# Fitting a nanobody to a DUF3019 domain-containing protein

An isoleucine sits in a loop of the target, a DUF3019 domain-containing protein, just ahead of a strand. It offers a binder both a greasy side chain and backbone groups for hydrogen bonding.

Target: MYFRRWCYLLLAYPGTLLAEAPQEVTALSAIPNTCVALREGRHCYTEVVLSWQQPTIGNYCLRDATSKYIMQCWLKQQHGVFNYAFDSEQSLSFELFDSNTAKVIATTEVKLQWVYQNRQKKRRWRLF

Starting nanobody: EVQLLESGGGLVQPGGSLRLSCAASGFTFDILIMSWVRQAPGKGPEWVSGIILNNGQTYYADSVKGRFTISRDNSKNTLYLQMNSLRAEDTAVYYCAKGFFDYNTGPFDYRGQGTLVTVSS

Every structure and outcome here is a computational prediction, and none comes from an assay. Numbering runs sequentially along each chain. Each step edits the nanobody and compares it with the reference, the best design so far.

## 1. Asn54→Ala

In CDR2, Asn54 rests on target Tyr69 and hydrogen-bonds to the backbone of target Ile70. Does the Asn54→Ala variant show enhanced predicted affinity over the reference?

Result: No, greatly diminished. No reliable pose emerges, plausibly because alanine cannot supply the amide's hydrogen bond.

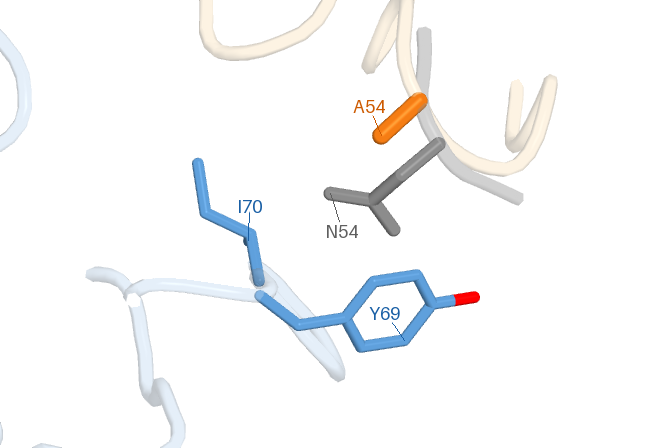
Asn54→Ala, with the old side chain gray, the new one orange, and target Tyr69 and Ile70 blue. Throughout, dashed lines are the polar contacts of just the one model drawn; the text follows the consensus of the predictions, so the two can differ.

## 2. Ile52→Ser

Ile52, also in CDR2, lies against target Ile70, Gln72 and Cys73. Should we expect Ile52→Ser to leave binding intact, or change it?

Result: Change it, much for the worse, in the prediction. The nanobody finds no convincing placement. Small, polar serine probably leaves this patch poorly covered.

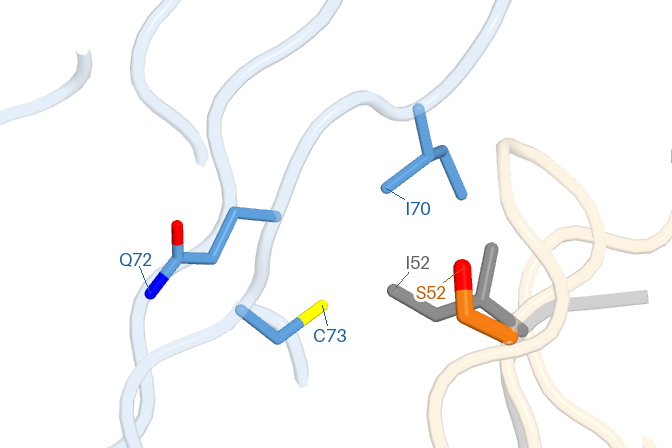
Ile52→Ser, overlaid on the reference pose, with target Ile70, Gln72 and Cys73.

## 3. Asn55→Trp and Tyr59→Ile

In CDR2, Asn55 hydrogen-bonds to the target backbone at Ile70 and Met71. Binder Tyr59 does so at Cys73, while touching target Cys73 and Leu75. What happens to binding when the nanobody carries both edits?

Result: Predicted binding deteriorates sharply, and the pose is uncertain. Lost hydrogen bonds may be responsible, though neither edit can be blamed alone.

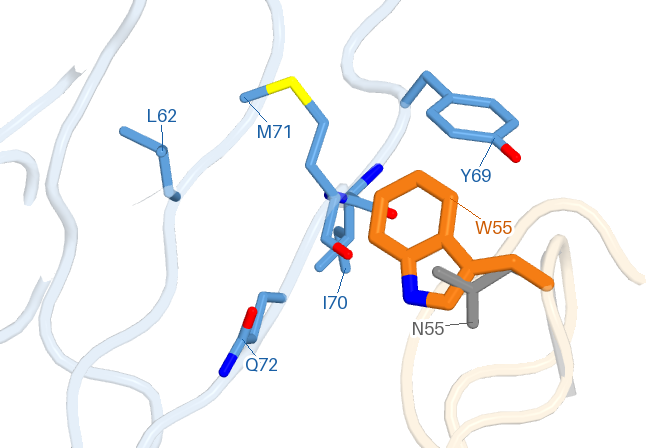
Asn55→Trp, overlaid on the reference pose, with target Tyr69, Ile70 and Met71.

## 4. Asn54→Met

The reference still has Asn54 beside target Tyr69 and Ile70. Is modelled binding lower or higher after Asn54→Met?

Result: Far lower, with no dependable pose. Both a short and a long nonpolar replacement fail, suggesting that the hydrogen bond matters more than bulk.

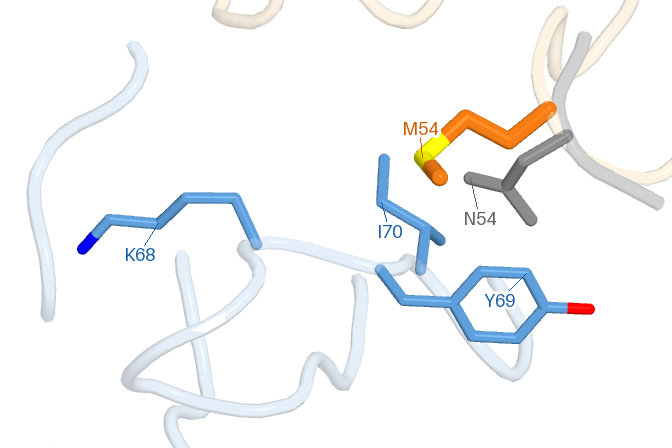
Asn54→Met with target Lys68, Tyr69 and Ile70.

## 5. Phe101→Pro

Phe101, in CDR3, has no lasting contact with the target. Does the Phe101→Pro variant show enhanced predicted affinity?

Result: Yes, enhanced, and it becomes the reference. Proline only grazes target Asn59 and Asn100, but binder Leu32 and Asn54 gain packing against target Ile70, and binder Ile33 reaches target Phe97. Proline's ring may restrain CDR3 in a shape that seats the other loops better.

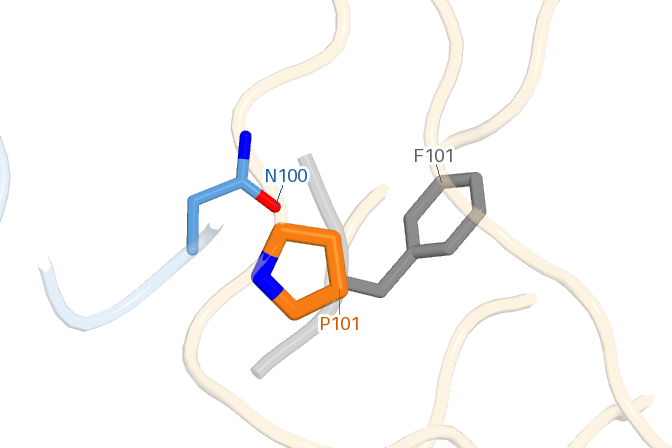
Phe101→Pro with target Asn100.

## 6. Ile33→Tyr and Thr105→Lys

Ile33, in CDR1, touches target Ile70 and Phe97, while Thr105, in CDR3, has no regular partner. Should we expect these edits to preserve binding, or change it?

Result: Change it, with a large predicted loss. No trustworthy pose remains. Tyrosine may crowd the interface, but the lysine's effect cannot be separated.

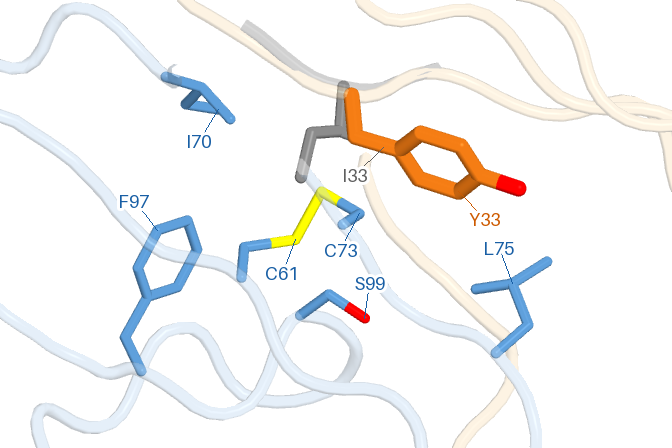
Ile33→Tyr, overlaid on the reference pose, with target residues including Ile70, Cys73 and Phe97.

## 7. Phe100→Tyr

Phe100, in CDR3, nestles among target Asn59, Cys73, Leu75 and Ser99, and its backbone hydrogen-bonds to that asparagine and serine. What happens to binding with Phe100→Tyr?

Result: Binding is predicted to deteriorate. Tyrosine touches target Cys61, Cys73, Leu75 and Ser99, but both hydrogen bonds disappear. Binder Ile33 gains target Cys73, while binder Leu32 loses target Ile70. Accommodating the hydroxyl probably shifts the loop.

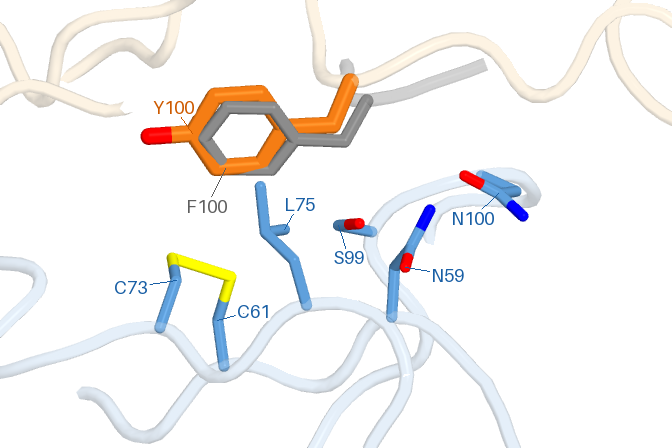
Phe100→Tyr with target Asn59, Cys61, Cys73, Leu75, Ser99 and Asn100.

## 8. Asn55→Tyr and Gly99→Thr

Asn55 now hydrogen-bonds to the target backbone at Ile70, and Gly99, in CDR3, brushes target Ser99. Is computed binding lower or higher after both edits?

Result: Much lower, without a credible pose. Losing the amide could explain this, as could adding a side chain where CDR3 has glycine.

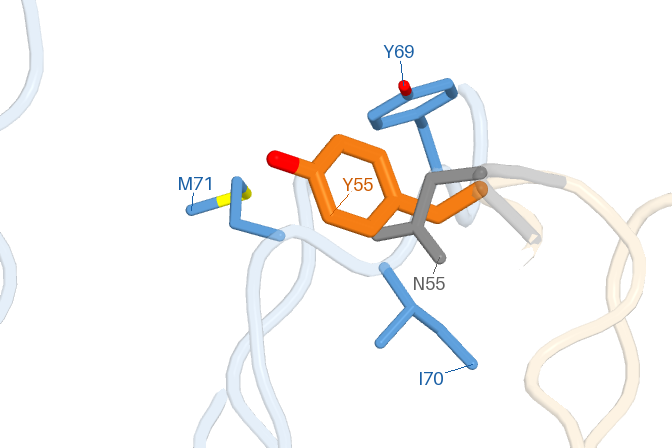
Asn55→Tyr, overlaid on the reference pose, with target Tyr69, Ile70 and Met71.

## 9. Asn104→Asp

Asn104, in CDR3, makes no persistent target contact. Does the Asn104→Asp variant show enhanced predicted affinity?

Result: No, comparable, so the reference stands. Aspartate also lacks a partner, which likely explains why its charge matters little.

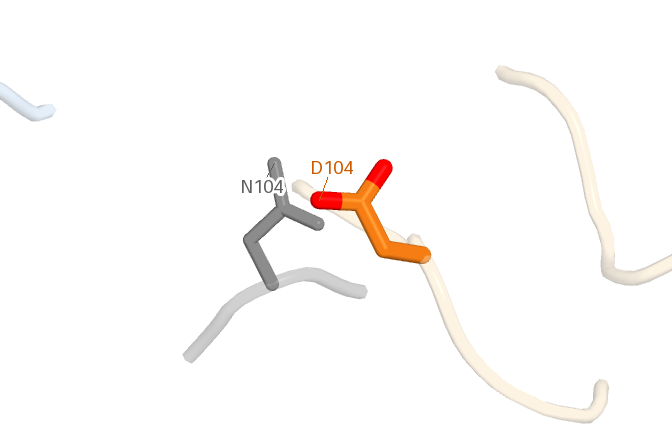
Asn104→Asp, with the reference overlaid on the new pose and no target residue near enough to draw.

## 10. Leu32→Ile and Ile33→Val

Both CDR1 residues lean on target Ile70, and Ile33 also meets target Phe97. Should we expect these edits to leave binding intact, or change it?

Result: Change it, for the better, in the prediction, and both are carried forward. Ile32 skims target Ile70, while Val33 lightly touches target Cys61, Ile70, Cys73 and Ser99. Binder Ile31 gains target Lys68. Target Asn59 gains a hydrogen bond with the backbone of binder Pro101 but loses packing with binder Phe100. A trimmer CDR1 may let its neighbours settle, though neither edit is tested alone.

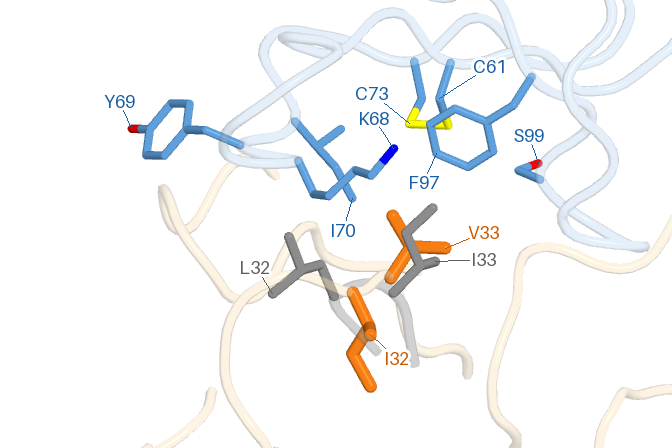
Leu32→Ile and Ile33→Val with target residues including Lys68, Ile70, Cys73 and Phe97.

## 11. Tyr103→Ala

Tyr103, in CDR3, lies against target Lys76. What happens to binding when the nanobody carries Tyr103→Ala?

Result: Predicted binding stays about level, and the edit is not kept. The lysine contact goes, as does binder Pro101's hydrogen bond to target Asn59, so neither seems essential.

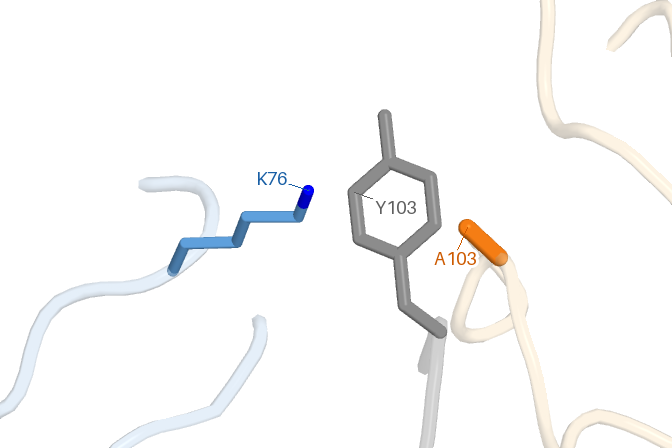
Tyr103→Ala with target Lys76.

## 12. Ile52→Phe and Phe100→Gln

Ile52 covers target Ile70, Gln72 and Cys73. Binder Phe100 meets target Cys73, Leu75 and Ser99 and retains its backbone hydrogen bonds. Is modelled binding lower or higher after these edits?

Result: Far lower, and the pose is unresolved. Phenylalanine may be too bulky, glutamine too polar, or both.

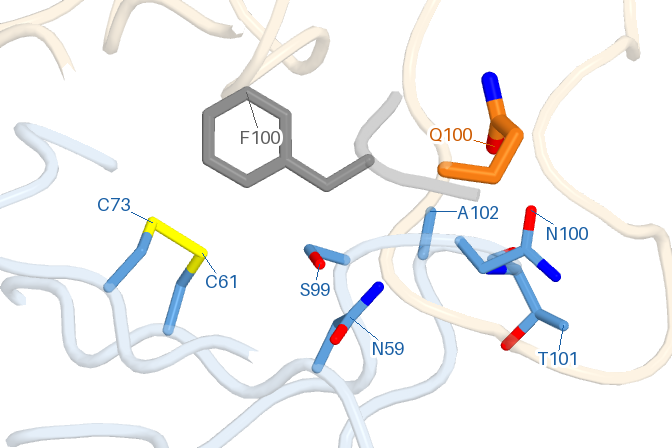
Phe100→Gln, overlaid on the reference pose, with target residues including Asn59, Cys61, Cys73 and Ser99.

## 13. Pro101→Leu

The backbone of Pro101 hydrogen-bonds to target Asn59. Does the Pro101→Leu variant show enhanced predicted affinity?

Result: No, greatly diminished. Leucine loses that bond and merely grazes target Asn100, while binder Phe100 loses its backbone pairing with target Ser99. Since proline beats both leucine and phenylalanine, its likely contribution is loop shape.

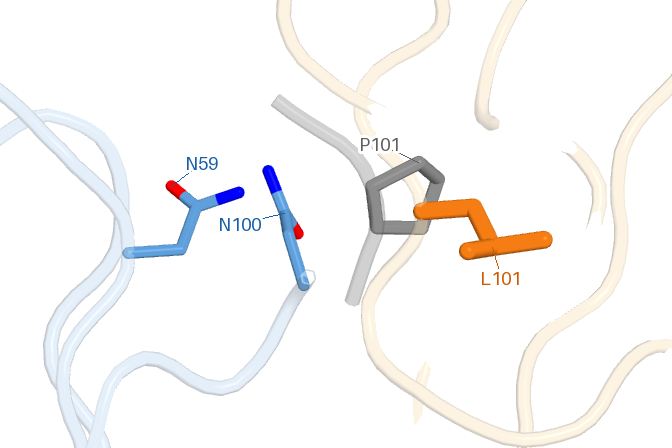
Pro101→Leu with target Asn59 and Asn100.

## 14. Tyr59→Met

Binder Tyr59 rests on target Cys73 and Leu75 and hydrogen-bonds to that cysteine's backbone. Should we expect Tyr59→Met to leave binding intact, or change it?

Result: Change it, with a steep predicted decline. No reliable placement is found. Methionine, like the earlier isoleucine, lacks both ring and hydroxyl, so hydrophobicity alone appears insufficient.

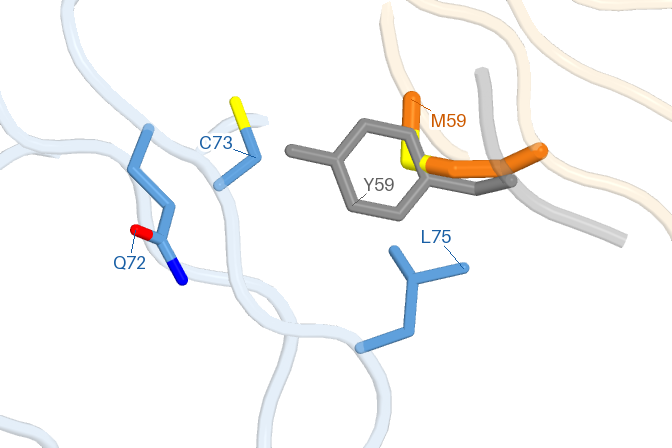
Tyr59→Met with target Gln72, Cys73 and Leu75.

## 15. Ile31→Tyr

Ile31, in CDR1, touches target Lys68. What happens to binding with Ile31→Tyr?

Result: Predicted binding improves, and the edit is kept. Tyrosine contacts both target Lys68 and Tyr69, although binder Pro101's hydrogen bond to target Asn59 disappears. The broad ring probably covers more of this target loop.

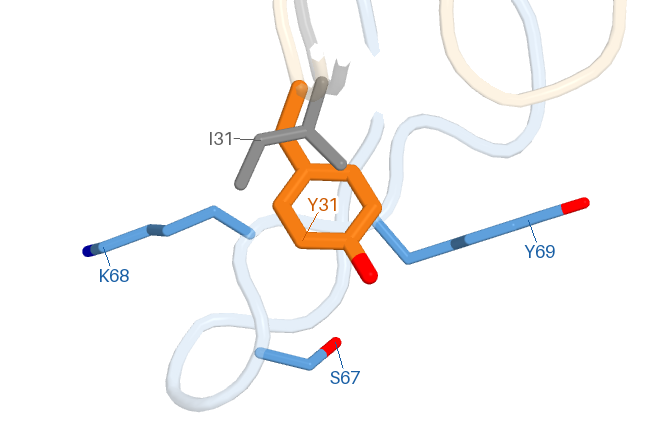
Ile31→Tyr with target Ser67, Lys68 and Tyr69.

## What this target wants

The best design carries Ile31→Tyr, Leu32→Ile, Ile33→Val and Phe101→Pro. Its predicted binding is far better than the starting nanobody's, and its interface is modelled with confidence.

Final nanobody: EVQLLESGGGLVQPGGSLRLSCAASGFTFDYIVMSWVRQAPGKGPEWVSGIILNNGQTYYADSVKGRFTISRDNSKNTLYLQMNSLRAEDTAVYYCAKGFPDYNTGPFDYRGQGTLVTVSS

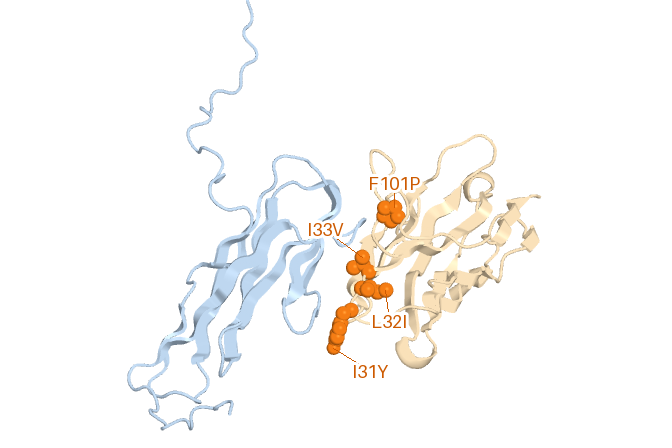
The final complex, with the target pale blue, the binder pale orange and the changed side chains as orange spheres.

The predictions favor nonpolar cover over target Ile70, Cys73 and Leu75, supplied by binder Ile52, Tyr59, Phe100 and the unedited framework residue Trp47. They also favor side chains that hydrogen-bond to the target backbone: the compact amides of Asn54 and Asn55 and the hydroxyl of Tyr59. The evidence for Asn55 comes only from paired edits.

Around this core, they favor a binder with tyrosine at 31, isoleucine and valine together at 32 and 33, and proline at 101. Positions 103 and 104 tolerate the edits tried. The predictions argue against removing CDR2's hydrogen-bonding groups, making Ile52 small and polar, adding polarity to Phe100 or replacing Pro101, and, less certainly, against large rings at binder positions 33, 52 and 55.